# Minibinder design against a hydrogenase maturation protease

The target is a hydrogenase maturation protease from Propionibacteriales.

Target sequence: MTAAARALVVGIGSPDAGDDAVGLLVAEAVARFGLPDVEVLTHEDPTDLTLLWQGRSRAVVVDAVRSGAPAGTVVTVDALTQPLPGGRSSGTHDFGLASAIALSRALGTLPGRLTVVGVEGVAFAPGDPVSPAVAAAIGRAAAVVREILDKPSHDPAW

Starting minibinder: MSEEFKEVIREALEVLPESKEEFRERYESPEFQRAWREARDEEERAFVTLVAWVEANEEAREEYREFLDEYREELRRRR

This is the structural model for those sequences.
Amino acid sequence: MTAAARALVVGIGSPDAGDDAVGLLVAEAVARFGLPDVEVLTHEDPTDLTLLWQGRSRAVVVDAVRSGAPAGTVVTVDALTQPLPGGRSSGTHDFGLASAIALSRALGTLPGRLTVVGVEGVAFAPGDPVSPAVAAAIGRAAAVVREILDKPSHDPAW
Amino acid sequence: MSEEFKEVIREALEVLPESKEEFRERYESPEFQRAWREARDEEERAFVTLVAWVEANEEAREEYREFLDEYREELRRRR
Repeated sequence: MTAAARALVVGIGSPDAGDDAVGLLVAEAVARFGLPDVEVLTHEDPTDLTLLWQGRSRAVVVDAVRSGAPAGTVVTVDALTQPLPGGRSSGTHDFGLASAIALSRALGTLPGRLTVVGVEGVAFAPGDPVSPAVAAAIGRAAAVVREILDKPSHDPAW
Repeated sequence: MSEEFKEVIREALEVLPESKEEFRERYESPEFQRAWREARDEEERAFVTLVAWVEANEEAREEYREFLDEYREELRRRR
């Protein structure tokens, strides 16, 4: 069994810190689509990604961001070519994802395509509920993930 | 980037999961964040990350100390 043909979706976040749960919730919504040949996982620690995305043709990571855009805004980043929007992120794993990318790039083990789908959060304190704007964004973010996975790859495969 | 550096990264990633919590605390620290922002390229960012990973594991810290010191000197010479 090889992981090379299967797309990976990983929701990153903490269920106990308000909007930091959004990656987990979006991944759950994506899983309900029942997409063929797509593995959907949730992890709290983004450094787990170094092993999870190795050998994959494509991966989508869903995470909370805090970049100054309005809460609930869904952003998409091609993480192979663009800096992550995590310079002002209040999430506990903004440097964890960047670190996972740095290590995997050094080893040449990044997936063929790596997209980060970020949802702008506003409430991250322990015990906070998910904010209304972020809750409303879950479906839109899941649809964005599905759209990314439905697009045929035109990257050089040969 | 040297083959030795890549091998150390590969070995560090196979270190047991019990170092993850210590590693998280390190990459969330002000010291790590400053070093990350001061890194000039992907090799330096990988090095900063490797240092945090190795230092979060006592056995790795002892095993790779000399390598990390020598590699840090090499990176400084390239500046």

Nothing here is measured experimentally: the structures and the effects on binding are all computational predictions.

## Helix 1, from the target's aspartates to its leucines

The first mutation, Y27R in the binder's helix 1, is expected to help. The tyrosine hydrogen-bonds to target D45 and rests against T47, F95 and G96. Arginine keeps the G96 contact and forms salt bridges with the loop residues D45 and D94. Pairing a positive side chain with these carboxylates probably outweighs the lost packing, even though binder E28 leaves target T92 and ends up near the like-charged D94. This design becomes the current lead.

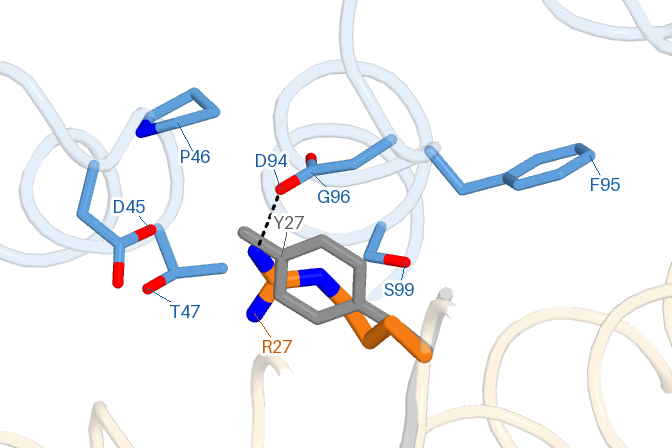
Y27R beside target D45, D94, F95 and G96, with the old side chain in gray, the new one in orange and target residues in blue. These views use one predicted model apiece and draw its polar contacts as dashes; the text follows the consensus of the predictions, so the two can differ.

I9V, earlier in the same helix, scores below the current lead. Isoleucine reaches target L103 and L107, while valine, one carbon smaller, reaches only L107. Binder A46 picks up a contact with target A102, but that apparently does not make up for poorer coverage of the leucines.

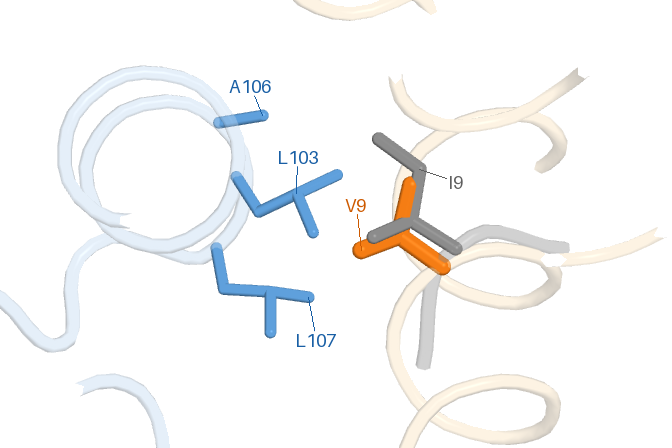
I9V facing target L103, A106 and L107.

Next door, R10F is expected to hurt. The arginine lies against target L107, and phenylalanine settles on L51 instead. Farther along the helix, binder R27 loses its salt bridge to target D94, and binder E28 moves away from that aspartate too. The cost may therefore come partly from a change well away from the mutation.

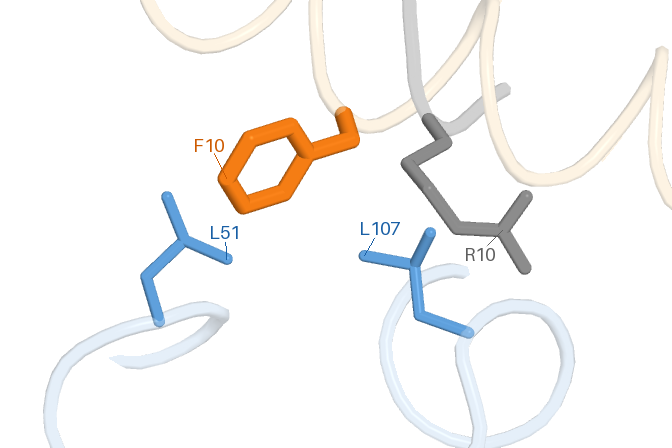
R10F with target L51 and L107.

R27F puts an aromatic ring back at position 27 and scores far below the current lead. Phenylalanine contacts target F95 and S99 but gives up the salt bridges to D45 and D94, along with the G96 contact. Easing the like-charge approach of binder E28 to target D94 does not rescue it. The likely problem is that a plain ring offers the aspartates neither arginine's charge nor tyrosine's hydroxyl.

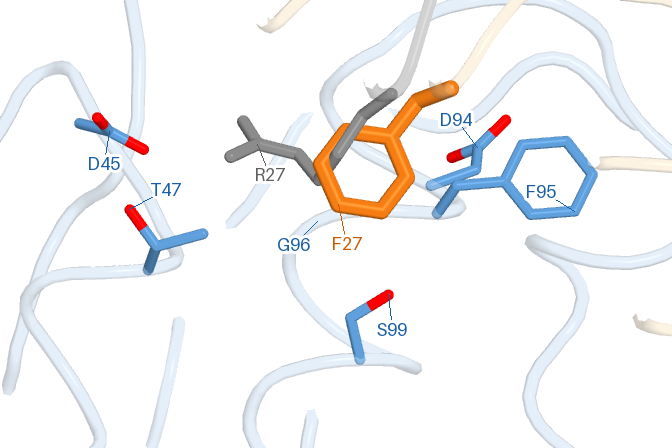
R27F among target D45, D94, F95 and S99.

## Around the target's D94–F95 loop

In the binder's helix 2, W36Y is expected to hurt. Tryptophan spreads across target F95, A98, S99 and A102. Tyrosine stays on F95 and hydrogen-bonds to the backbone of A98, but loses the rest of that packing. On this largely nonpolar surface, a hydrogen bond seems a poor trade, perhaps because the hydroxyl must shed water to make it.

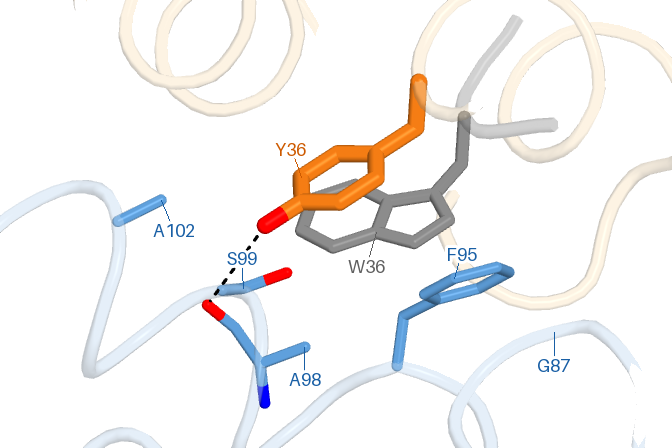
W36Y against target F95, A98, S99 and A102.

The charge reversal R24D in helix 1 scores far below the current lead. R24 pairs with target D45 in the starting design, but in the lead it only grazes D94. With aspartate there, the binder can no longer be placed reliably on the target. Repulsion from D45 and D94 is a plausible cause, since charges can act on each other without close contact.

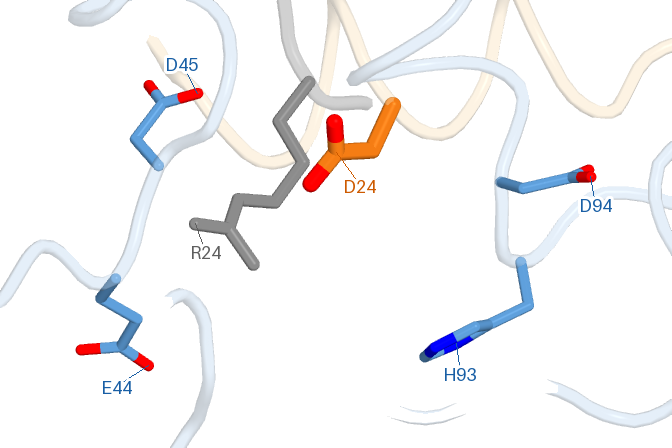
R24D near target E44, D45, H93 and D94.

## The target helix from S99 to L107

K6L, near the start of the binder's helix 1, scores about level with the current lead and is not kept. Lysine only brushes target A106 and L107, whereas leucine sits against A106. That small hydrophobic contact seems to add too little to change predicted binding.

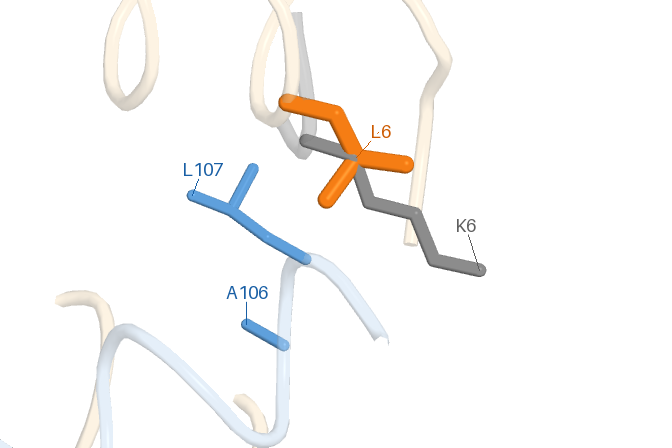
K6L alongside target A106 and L107.

T49Y, in the binder's helix 3, is expected to hurt badly. The compact threonine fits against target S99 and L103, while the tyrosine design has no dependable binding geometry from which to read contacts. A reasonable inference is that the surfaces meet too closely here to admit a large ring.

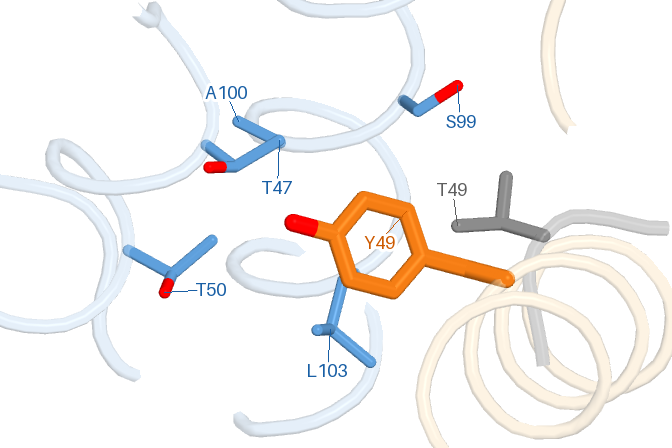
T49Y with target T47, T50, S99 and L103.

## The charged contacts and nearby aromatics

R27K+E42L+L50E combines a helix 1 mutation with two in helix 3, and scores far below the current lead. In the lead, binder R27 bridges target D45 and D94, binder E42 pairs with target R105, and binder L50 just reaches target L103. The new complex is too uncertain to interpret. Lysine may span the aspartates less well, leucine cannot form a salt bridge, and glutamate puts a charge near a hydrophobic patch, but these possible costs cannot be separated.

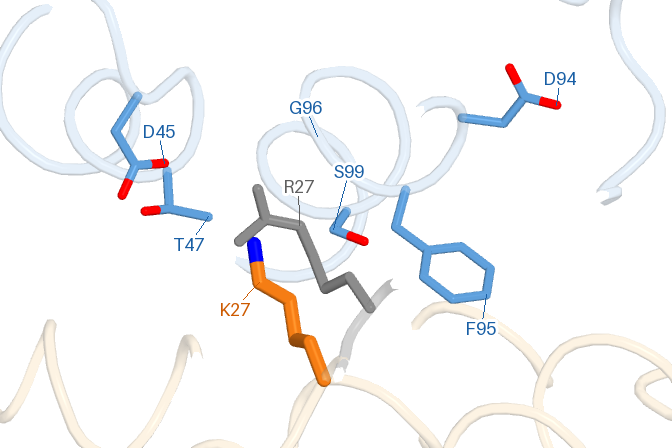
R27K, one of this design's mutations, beside target D45, T47 and D94.

Back in helix 1, R24Y is expected to hurt. In place of arginine's glancing contact with target D94, tyrosine leans on D45. Binder R27 gains a hydrogen bond to target T47 but loses its salt bridge to D94. Taken with R24D, this suggests that charge matters at position 24: the neutral replacement is unfavorable, and the negative one much more so.

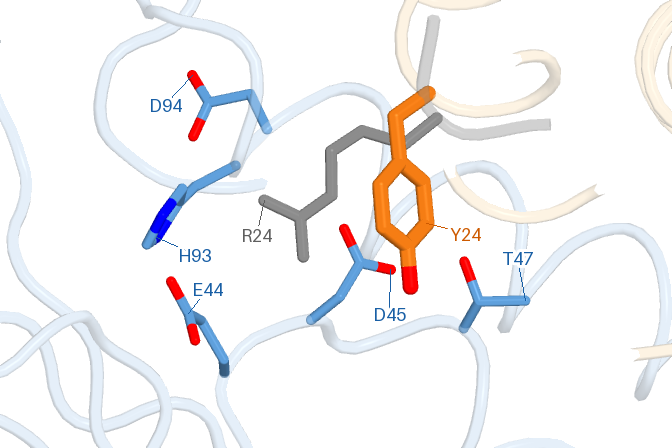
R24Y near target D45, T47 and D94.

K20R+F23Y+W36F, spanning helices 1 and 2, scores above the current lead. R20 preserves the salt bridge to target D48, and Y23 preserves the packing against T47. F36 still covers target F95, A98 and S99, though not A102. Elsewhere, binder L13 now reaches target L51, and binder R27 adds a hydrogen bond to T47 while keeping its salt bridges. These conservative changes may let helix 1 seat better, although none can be credited alone. All three are carried forward in the new lead.

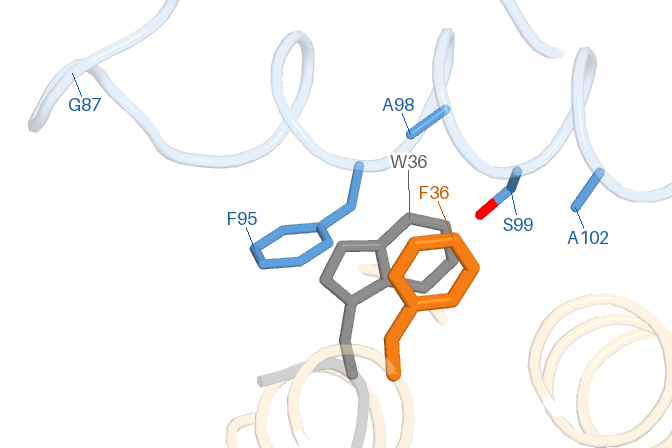
W36F, one of this design's mutations, against target F95, A98, S99 and A102.

## Helices 1 and 3 at the hydrophobic patch

K6R+T49V+W53L is expected to help, and becomes the current lead. Where lysine hardly reaches the target, R6 lies along A106 and L107 and hydrogen-bonds to the A106 backbone. In helix 3, V49 keeps threonine's contacts with target S99 and L103, with a methyl in place of the hydroxyl. Position 53 switches from target T47 to L103, and binder F36 gains a contact with target A102. A snugger nonpolar fit around L103 and the new hydrogen bond could both contribute, but this design does not isolate either.

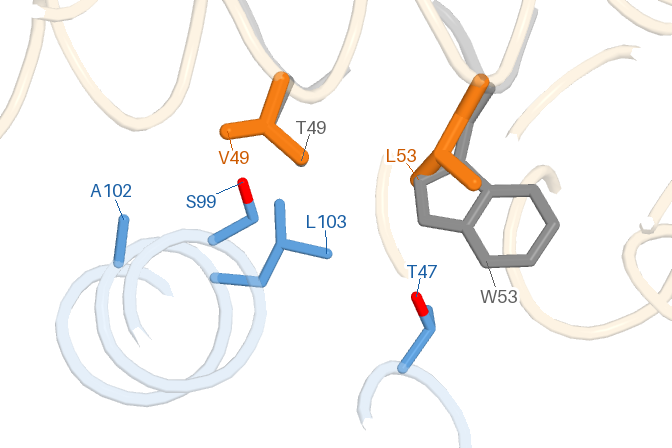
T49V and W53L around target T47, S99, A102 and L103.

## The binder's surface charges

E22R makes essentially no difference to predicted binding, so E22 stays. Neither side chain at this helix 1 position keeps up any contact with the target, which probably explains why even a charge reversal is tolerated.

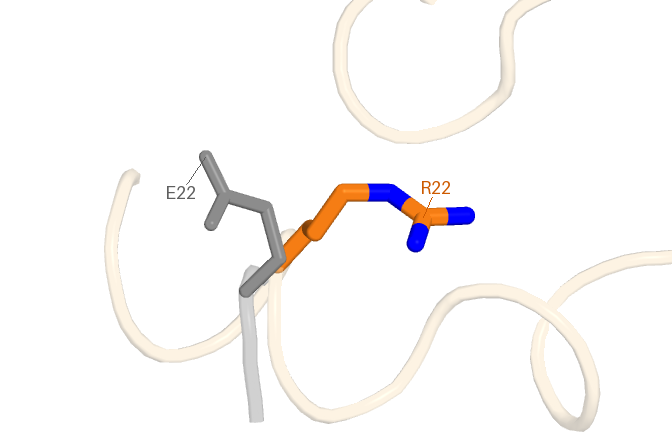
E22R, with no target residue close enough to be drawn.

With R20E+E28Q+E42K, the design scores far below the current lead. In the lead, binder R20 now forms salt bridges with target D45 and D48, E28 sits against target D94, and E42 against target R105. The variant gives no trustworthy docked arrangement. Glutamate facing the aspartates and lysine facing the arginine would both be repulsive, which could swamp any relief from neutralizing E28.

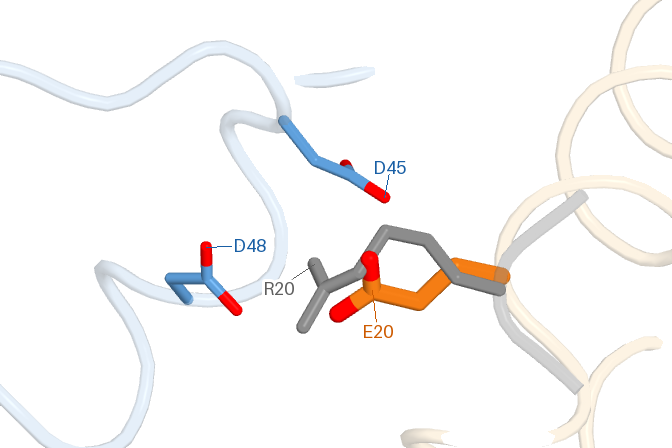
R20E beside target D45 and D48, with the variant laid onto the earlier design's pose.

## The hydrophobic patch and its rim

M1F+L16V+E42D scores about the same as the current lead and is not carried forward. Each position keeps its partner: the binder's N-terminal residue touches target A106, position 16 in helix 1 touches T47, and position 42 in helix 3 touches R105. Binder L53 loses its contact with target L103 without a clear net cost. These positions may be tolerant, or small gains and losses may cancel.

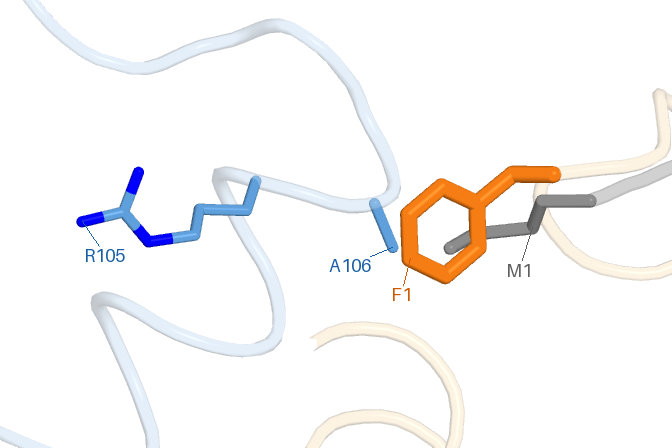
M1F, one of this design's mutations, near target R105 and A106.

I9L is expected to neither help nor hurt, and the lead keeps isoleucine. Leucine contacts target L103 and L107 just as isoleucine does, though binder R6 slips off L107. Compared with I9V, this suggests that reaching across the leucines matters more than where the side chain branches.

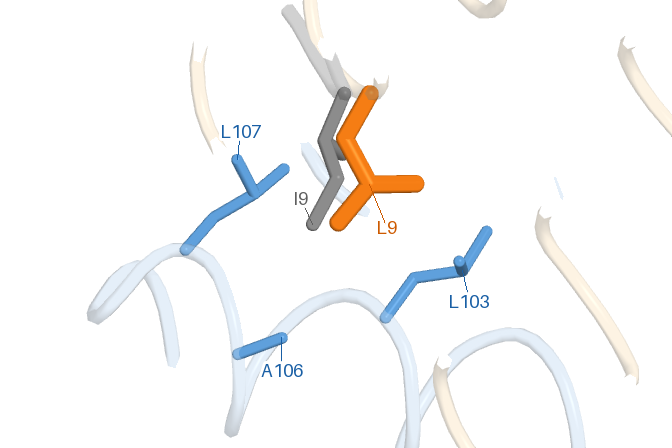
I9L facing target L103, A106 and L107.

R24Y+V49L+L53H is expected to hurt substantially. In the lead, R24 skims target D94, V49 fits against S99 and L103, and L53 also meets L103. The variant's position on the target is too doubtful to assign contacts. R24Y is already unfavorable alone in an earlier lead, leucine may crowd position 49, and histidine is a more polar partner for L103. How much each contributes is unresolved.

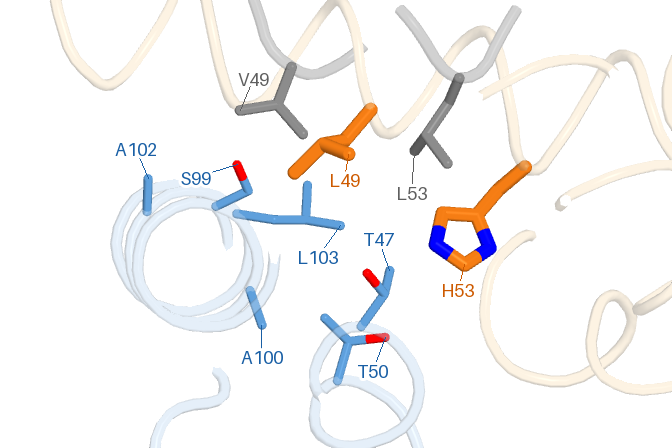
V49L and L53H around target T47, T50, S99 and L103.

I9L+F36W+E42Y, with a mutation in each binder helix, scores below the current lead. L9 retains target L103 and L107, and W36 covers the same F95, A98, S99 and A102 as phenylalanine. Y42 keeps target R105 and adds A106. Binder Y23 gains a hydrogen bond to target T47, while binder L53 loses L103. The contacts do not clearly explain the result, though removing the negative charge beside R105 may play a part.

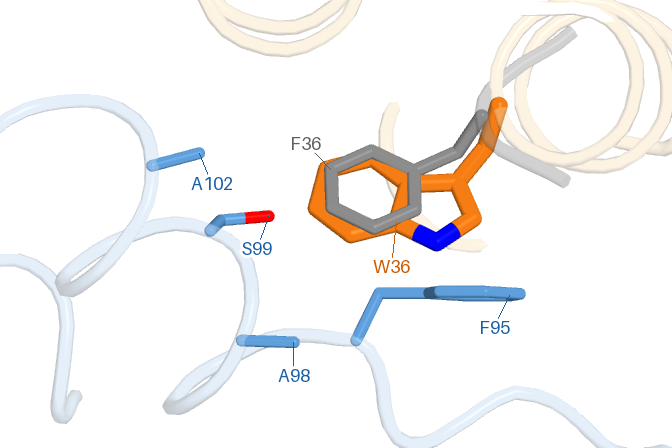
F36W, one of this design's mutations, against target F95, A98, S99 and A102.

L13A, in the middle of helix 1, is expected to hurt. Leucine nestles against target T50 and L51, whereas alanine makes only a faint contact with L103. Binder I9 also loses its hold on L103. The shorter side chain probably leaves a gap in the hydrophobic packing and loosens its neighbor as well, so L13 stays.

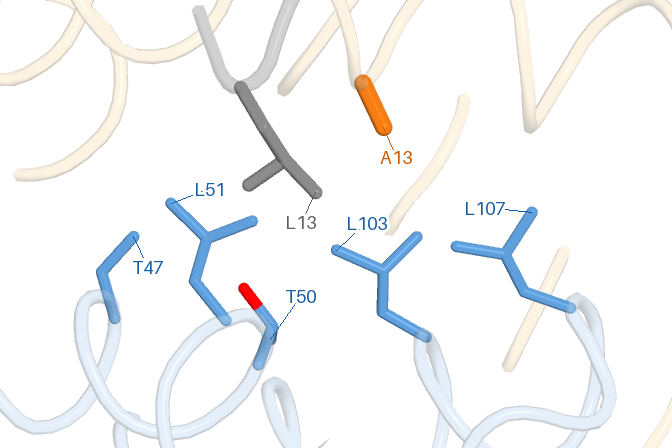
L13A among target T50, L51, L103 and L107.

## The whole interface

The best design overall is the lead established by K6R+T49V+W53L. It carries K6R+K20R+F23Y+Y27R+W36F+T49V+W53L relative to the starting minibinder, scores far above it, and has a confidently predicted interface.

Final sequence: MSEEFREVIREALEVLPESREEYRERRESPEFQRAFREARDEEERAFVVLVALVEANEEAREEYREFLDEYREELRRRR

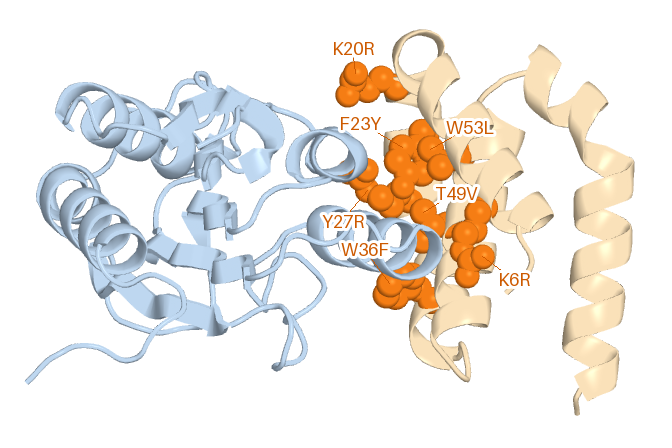
The final complex, with the target in pale blue, the binder in pale orange and the side chains that differ from the start as orange spheres.

The predictions favor positive charge opposite target D45, D48 and D94. Binder R27 has the clearest support, scoring above both tyrosine and phenylalanine as a single mutation. R20 pairs with target D45 and D48, and R24 is preferred to tyrosine or aspartate despite making little direct contact. Opposite target R105, the preference appears to reverse: an acidic residue suits binder position 42, although every change there comes with other mutations.

Over target T50, L51, L103 and L107, the predictions favor aliphatic side chains of the right size: isoleucine or leucine at binder position 9, leucine at 13 and 53, and a compact residue such as valine at 49. Target F95 and the adjoining helix take an aromatic ring without a hydroxyl at position 36, flanked by binder F32, Q33 and R37. Binder L16 and Y23 cover target T47, while R6 and R10 lie along target L107, with R6 also bonding to the A106 backbone. Support for the new residues at 6, 20, 23, 36, 49 and 53 comes only from combined mutations.

The changes to avoid, on these predictions, are new acidic residues facing the target's aspartates, shorter side chains at 9 or 13, phenylalanine at 10 or 27, tyrosine at 24 or 36, and bulk at 49.